Scientist: The target is the lipid A 3-O-deacylase PagL from Umboniibacter: MKTLRRFTFILTLPLWVASALVHANNFDVHSLVLNVGGGKQFDASQDNQLVAFDVEWWAWNRSPRQTLSIGSSVAQWRTNANMGAKVVNVVSIYPQLTLYYPQDFPVGKVFFQVRALGPSWLSENALGDRHQSRNFAFNARLAAGIVTPNDWIISLSYQHISNAGWSRTNDGWDSPINLAIGRRF

The starting minibinder is: MSDEEREAIALFHYRFDMAVLNLALALLAPDPDGDPVTVFIRGVIRIARLMAEEARRRREERRRRRR

Here is the predicted structure of the unmutated complex.
Amino acid sequence: MKTLRRFTFILTLPLWVASALVHANNFDVHSLVLNVGGGKQFDASQDNQLVAFDVEWWAWNRSPRQTLSIGSSVAQWRTNANMGAKVVNVVSIYPQLTLYYPQDFPVGKVFFQVRALGPSWLSENALGDRHQSRNFAFNARLAAGIVTPNDWIISLSYQHISNAGWSRTNDGWDSPINLAIGRRF
Amino acid sequence: MSDEEREAIALFHYRFDMAVLNLALALLAPDPDGDPVTVFIRGVIRIARLMAEEARRRREERRRRRR
Repeated sequence: MKTLRRFTFILTLPLWVASALVHANNFDVHSLVLNVGGGKQFDASQDNQLVAFDVEWWAWNRSPRQTLSIGSSVAQWRTNANMGAKVVNVVSIYPQLTLYYPQDFPVGKVFFQVRALGPSWLSENALGDRHQSRNFAFNARLAAGIVTPNDWIISLSYQHISNAGWSRTNDGWDSPINLAIGRRF
Repeated sequence: MSDEEREAIALFHYRFDMAVLNLALALLAPDPDGDPVTVFIRGVIRIARLMAEEARRRREERRRRRR
């Protein structure tokens, strides 16, 4: 009986959040993006790699040049560190702000994108020598790129996992350069 | 890695995370219409920031007591 009540409580919390957003009439698949990249952890002796698949499933044009969206990401991080977990799976949900440059170019619309707060579940509480204490952290991403006239997305990004000091240790880990290719709908 | 190096790394990442949260708040700050979605997202970001600041403050207090 206790497990059933926990299950019912857990299910109703997402419904309360979803109900608050339903009246925006903006639920749809707005984009699908594949990110691939990596690089050296700048403050450690390990290299990291990232593959991430992102979906924006809610979006709202806050102004002619600003889109506020809610997305989710499933990602796998890998490292060549000698100790610790070498693979961490990350599932994130996040608000994301996309800023469009006011002038269009023949190649498309230029954008800058900020993911500032992305609560994330981590399959391990460390990637190599980089420790988070918990199976929880925040996913941050900064990206710049283009949306082509045919609604393809091409961007470069920096992605960062850390817990903002919410946990005892906050080493953080980074994927400094990621290429993203995706589709806007 | 020494405890001092690990704490310096933790401080750097804390400051990075706070800077990204502050950037998001600044980009959302012009909200002349009081849009409910923008208010909600800004509120969530502010709460996350407050919790991070409090957690950091409590760790600093524990460190001082151990000296």

Colleague: Every structure and every change in binding discussed here is computed, not measured.

Scientist: Judge the D31G variant: does predicted binding to the target drop?

Colleague: No, it holds roughly steady. The starting design has no reliable placement on the target. Replacing its loop residue Asp31 with a flexible glycine gives only a glancing contact with the target's Arg62, and the starting design remains the incumbent.

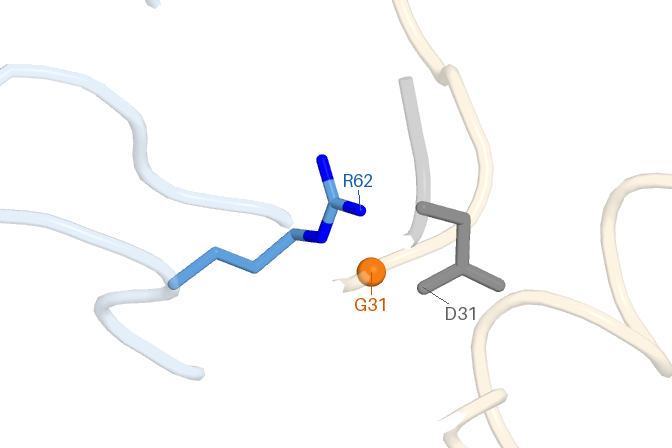
D31G near the target's Arg62, with the old side chain in gray, the new one in orange and target residues in blue. In every panel, a dashed line is a polar contact in that particular model; some don't hold up in repeat predictions, and the text doesn't count them.

Scientist: With R6H, would the binder hold the target more firmly?

Colleague: No, about as firmly as before, by prediction. His6, in the binder's first helix, finds no lasting partner on the target, which may be why trading arginine for a shorter, mostly neutral side chain matters little. The swap is set aside.

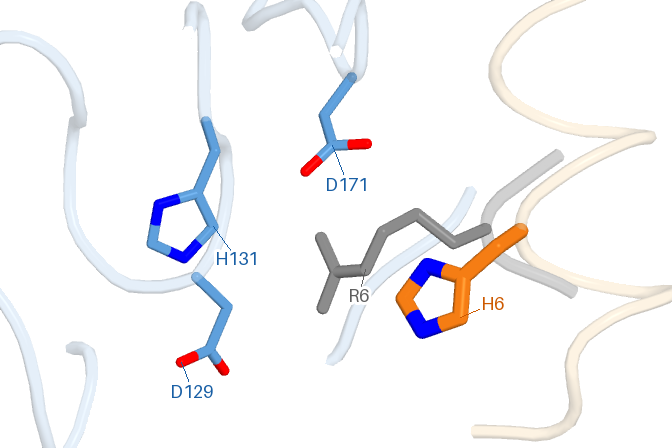
R6H with the target's Asp129, His131 and Asp171.

Scientist: Is I9R likely to make the binder stickier?

Colleague: Yes, likely stickier. With isoleucine at this first-helix position, the binder had no settled pose. Arg9 forms salt bridges with the target's Asp129 and Asp171 and rests against Arg130, despite their shared positive charge. A long, basic side chain plausibly anchors the helix at these acidic residues in a way isoleucine cannot. This variant becomes the incumbent.

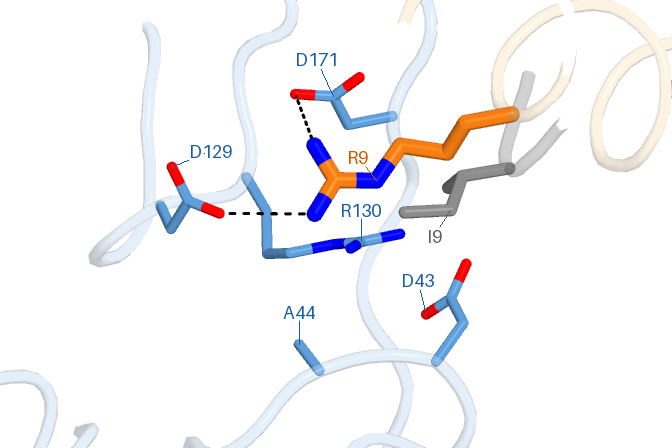
I9R with the target's Asp43, Ala44, Asp129, Arg130 and Asp171.

Scientist: In brief, what is the expected effect of L11E?

Colleague: It is expected to diminish binding. The binder's Leu11, also in the first helix, has no consistent contact with the target, yet with glutamate there the pose becomes uncertain. No lost contact at that position explains the result, and Leu11 stays.

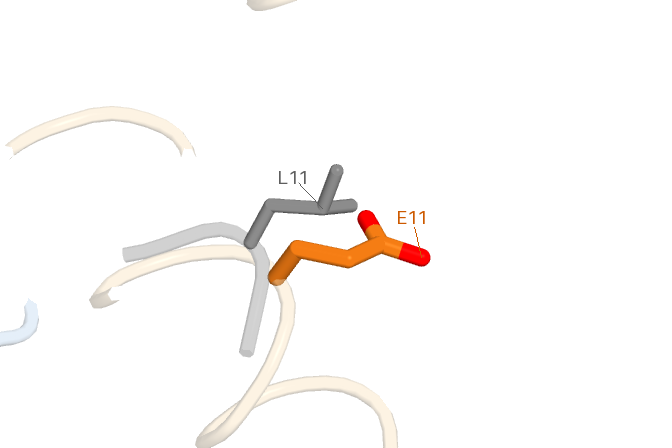
L11E, with no target residue close enough to draw.

Scientist: Is binding diminished in the I41L variant?

Colleague: Yes, the prediction has it diminished. Ile41, in the binder's second helix, nestles against the target's Leu68 and Pro95, while the leucine version cannot be placed with confidence. Both side chains are hydrophobic and equal in size, so the position of the branch may matter here. The incumbent keeps Ile41.

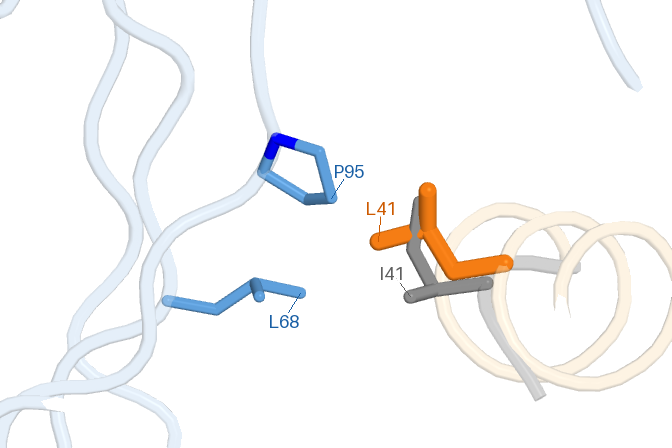
I41L with the target's Leu68 and Pro95.

Scientist: Judge L23I: does modelled binding drop?

Colleague: No, it stays about level. Leu23, in the first helix, only grazes the target's Leu142, and isoleucine makes no persistent contact. Elsewhere, the binder's Arg59 gains a hydrogen bond to the backbone of the target's Arg168, while the binder's Phe16 comes off the target's Tyr158. Those changes may offset each other, and the incumbent stands.

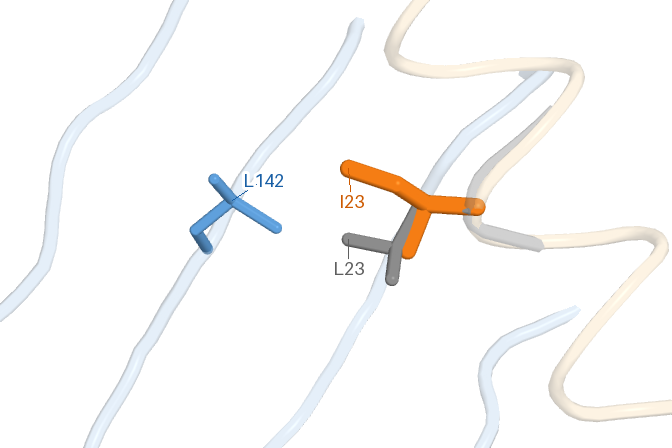
L23I with the target's Leu142.

Scientist: Would A29P give the binder a firmer hold?

Colleague: No, a far weaker one is predicted. Ala29, in the loop between the binder's helices, hydrogen bonds through its backbone to the target's Arg62. With proline, no dependable pose emerges. Proline restricts the backbone and lacks an amide hydrogen, so it may disrupt the loop geometry behind that bond. Ala29 stays.

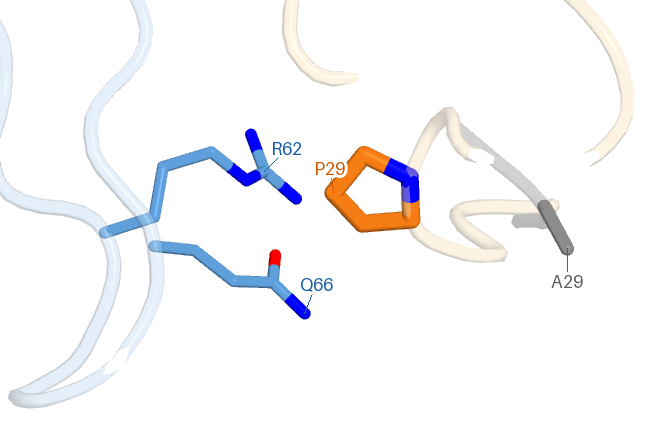
A29P with the target's Arg62 and Gln66.

Scientist: Is L21D likely to make the binder stickier?

Colleague: Yes, likely much stickier. Leu21, in the first helix, lies against the target's Ala116 and Leu117. Asp21 sits against the target's Leu13 and Leu117 and hydrogen bonds to the Leu117 backbone, which a leucine side chain cannot do.

The pose also shifts. The binder's His13 gives up hydrogen bonds to the target's Arg130 and the Asp171 backbone, bonds instead to His160 and the Gly172 backbone, and settles against Ser162. The binder's Arg9 is no longer close to the like-charged Arg130 on the target. The benefit probably reflects this whole rearrangement as well as the aspartate's own bond. The new incumbent carries both I9R and L21D.

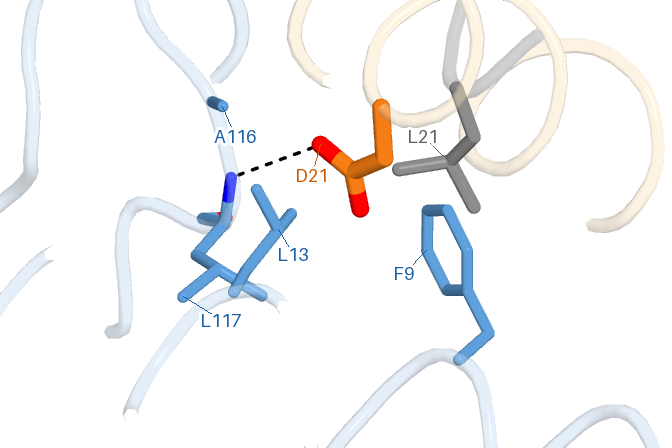
L21D with the target's Phe9, Leu13, Ala116 and Leu117.

Scientist: What effect on binding should I expect from E7A?

Colleague: Expect it to diminish binding greatly. Glu7, early in the binder's first helix, merely brushes the target's Met1, and alanine has no stable contact. Farther along, the binder's His13 loses its hydrogen bond and packing with the target's His160, and Asp21 no longer rests on the target's Leu117. Those losses could account for the fall, though the contacts do not show how this swap causes them. Glu7 is retained.

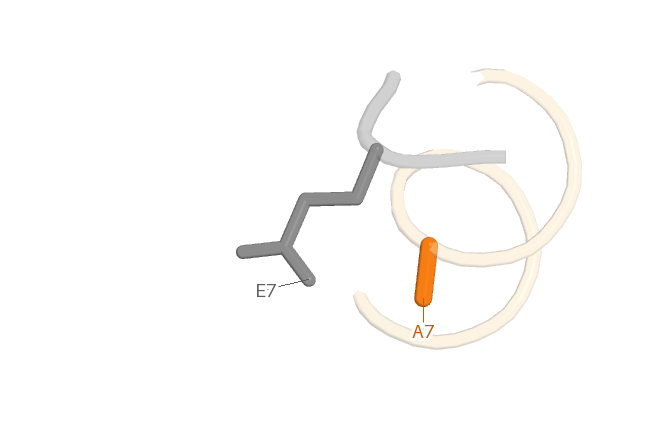
E7A, with no target residue near enough to be shown.

Scientist: Is binding diminished in the L23H variant?

Colleague: Yes, sharply, according to the prediction. In the present pose, the binder's Leu23 leans on the target's Val114, whereas histidine only skims Val114 and Leu142. The binder also loses the Arg9 salt bridge to the target's Asp171, the His13 bond to the Gly172 backbone and the Asp21 packing against Leu117.

New bonds from the binder's His13 and Arg58 to the target backbone at Asp171 and Asp43, respectively, evidently do not compensate. Since isoleucine was tolerated in the earlier pose, this greasy patch may simply prefer an aliphatic side chain to a polar ring. Leu23 stays.

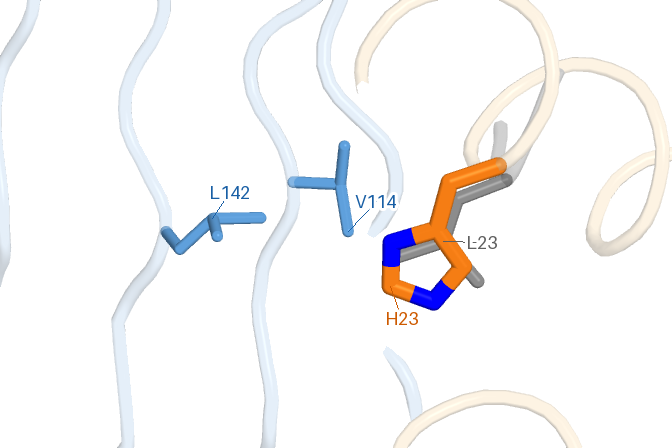
L23H with the target's Val114 and Leu142.

Scientist: Judge H13N: does computed binding drop?

Colleague: No, it is about the same. The binder's His13 fits among the target's His160, Ser162, Asn170, Asp171 and Gly172. Asparagine keeps the hydrogen bond to His160 and the contact with Ser162, and bonds to the backbone at Asn170 and Asp171 instead of Gly172.

The binder's Ala10 gains a backbone bond to the target's Asn170, but its Arg58 loses salt bridges to Asp43 and Asp171, and Arg9 moves back against the target's Arg130. Either compact hydrogen-bonding side chain seems to suit position 13. The incumbent keeps histidine.

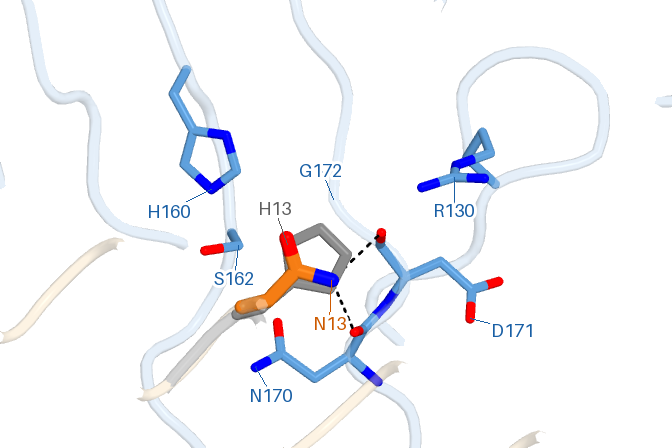
H13N with the target's Arg130, His160, Ser162, Asn170, Asp171 and Gly172.

Scientist: With E54Y, would the binder grip the target more firmly?

Colleague: No, far less firmly in the model. Glu54, in the second helix, lies against the target's Phe42 and near the similarly charged Asp43. Tyrosine removes that repulsion and contacts both residues.

However, the binder's His13 loses its bonds to the target's His160 and Gly172 backbone, gaining one to the Asp171 backbone. Asp21 loses its bond to the target's Leu117, and Arg9 crowds the target's Arg130. The bulky ring may nudge the binder out of register, at a cost greater than any local gain. Glu54 remains.

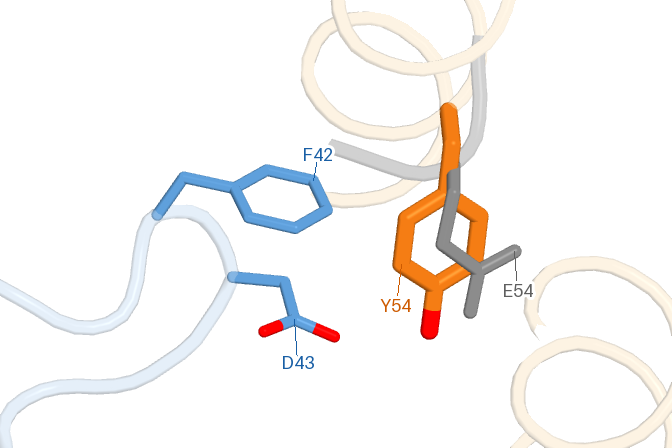
E54Y with the target's Phe42 and Asp43.

Scientist: Is F40M likely to make the binder stickier?

Colleague: No, likely less sticky. Phe40, in the second helix, covers the target's Phe112 and Val114, while methionine reaches only Phe112. The binder's Leu23 and Val44 pick up contact with Phe112 as Val37 loses it, and Met18 meets the target's Arg6. A broad, rigid ring probably fills this hydrophobic surface better than a flexible chain does, and Phe40 is kept.

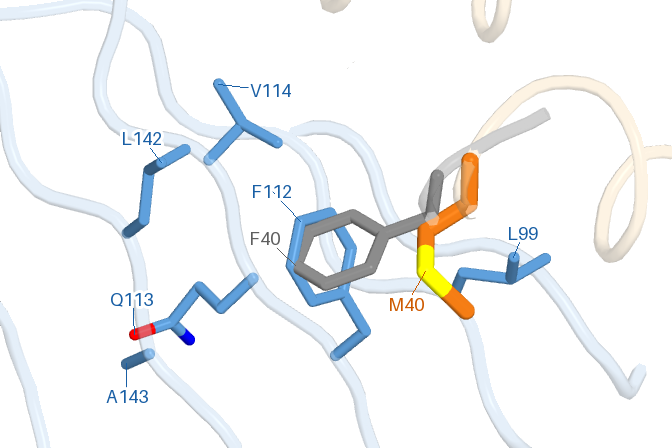
F40M with the target's Leu99, Phe112, Gln113, Val114, Leu142 and Ala143.

Scientist: Briefly, what is the expected effect of F16T?

Colleague: It is expected to diminish binding severely. Phe16, in the first helix, sits against the rings of the target's Tyr158 and His160. With threonine, the binder has no convincing pose. This small polar residue probably cannot replace the aromatic surface, and it is also less favorable in a helix. Phe16 stays.

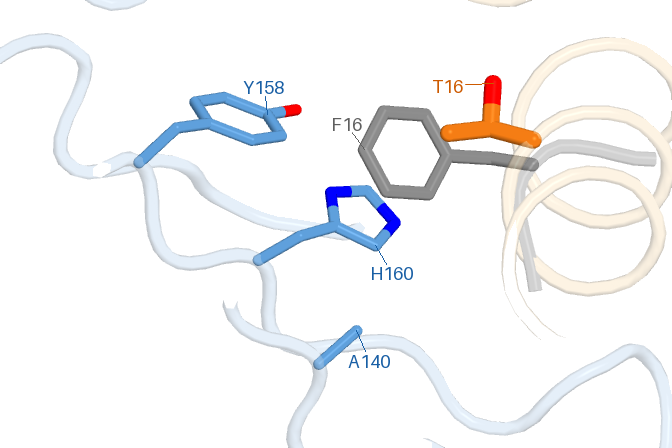
F16T with the target's Ala140, Tyr158 and His160.

Scientist: Is binding diminished in the V44A variant?

Colleague: Yes, it is predicted to be diminished. Val44, in the second helix, makes light contact with the target's Leu142. Alanine loses that, and the binder's Phe40 meets Leu142 instead. So faint a contact hardly explains the decline, though valine's bulk may support the surrounding packing. The swap is not kept.

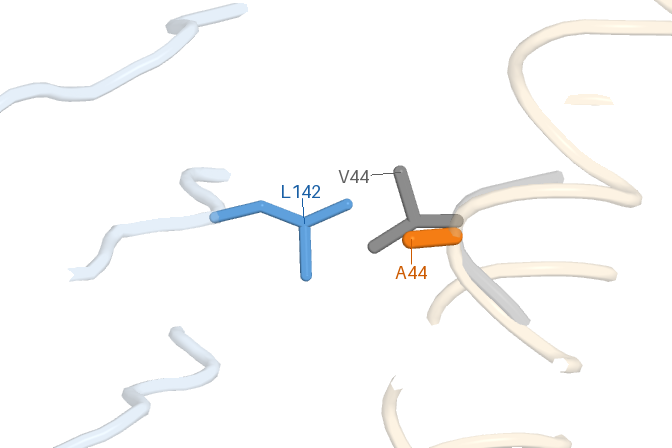
V44A with the target's Leu142.

Scientist: Judge T38E: does predicted binding drop?

Colleague: No, it holds about steady. Neither threonine nor glutamate at this second-helix position engages the target consistently, which may be why the added charge is tolerated. The binder's Met18 gains contact with the target's Arg6, while Asp21 loses its packing against the target's Leu117. The incumbent is unchanged.

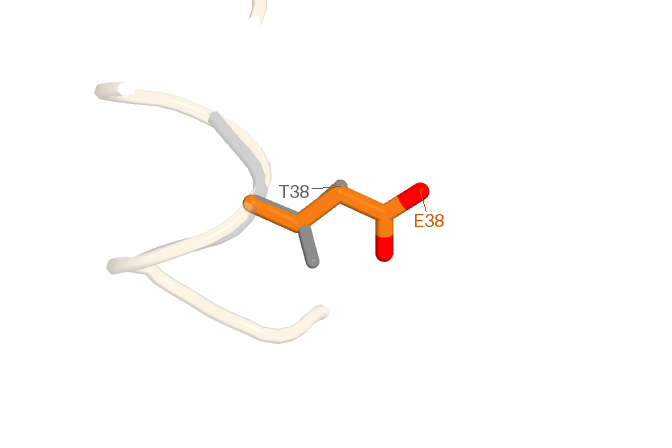
T38E, with no target residue within drawing range.

Scientist: Which design is best overall?

Colleague: The one carrying I9R and L21D, which has a confidently modelled interface and is predicted to bind far better than the start: MSDEEREARALFHYRFDMAVDNLALALLAPDPDGDPVTVFIRGVIRIARLMAEEARRRREERRRRRR

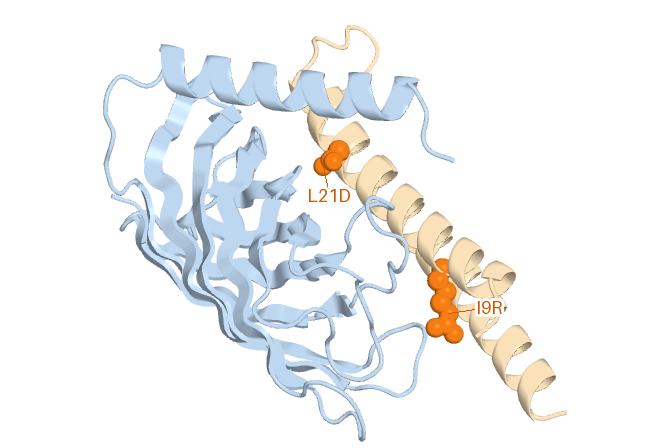
The final complex, with the target in pale blue, the binder in pale orange and the side chains changed by I9R and L21D as orange spheres.

Scientist: What does this target want from a binder?

Colleague: The predictions favor hydrophobic packing held in register by well-placed polar groups. On the binder's first helix, that means arginine at 9 to pair with the target's Asp171, histidine or asparagine at 13 to bond with His160, and aspartate at 21 to reach the Leu117 backbone. The binder's Asp17 also bonds to the target's Ser162 and Ala164 backbone, though no variant tests it.

For packing, they favor aromatic rings at binder position 16, against the target's Tyr158 and His160, and at 40, against Phe112 and Val114. Aliphatic side chains suit binder positions 23, 41 and 44, with isoleucine preferred to leucine at 41. The binder's Leu25, Leu27 and Leu28, also untested, extend the hydrophobic contact.

The predictions argue against proline at binder position 29, a polar ring at 23, tyrosine at 54 and trimming the side chains at 16, 40 or 44. They also favor keeping Glu7 and Leu11, so a residue with little target contact is not necessarily free to change.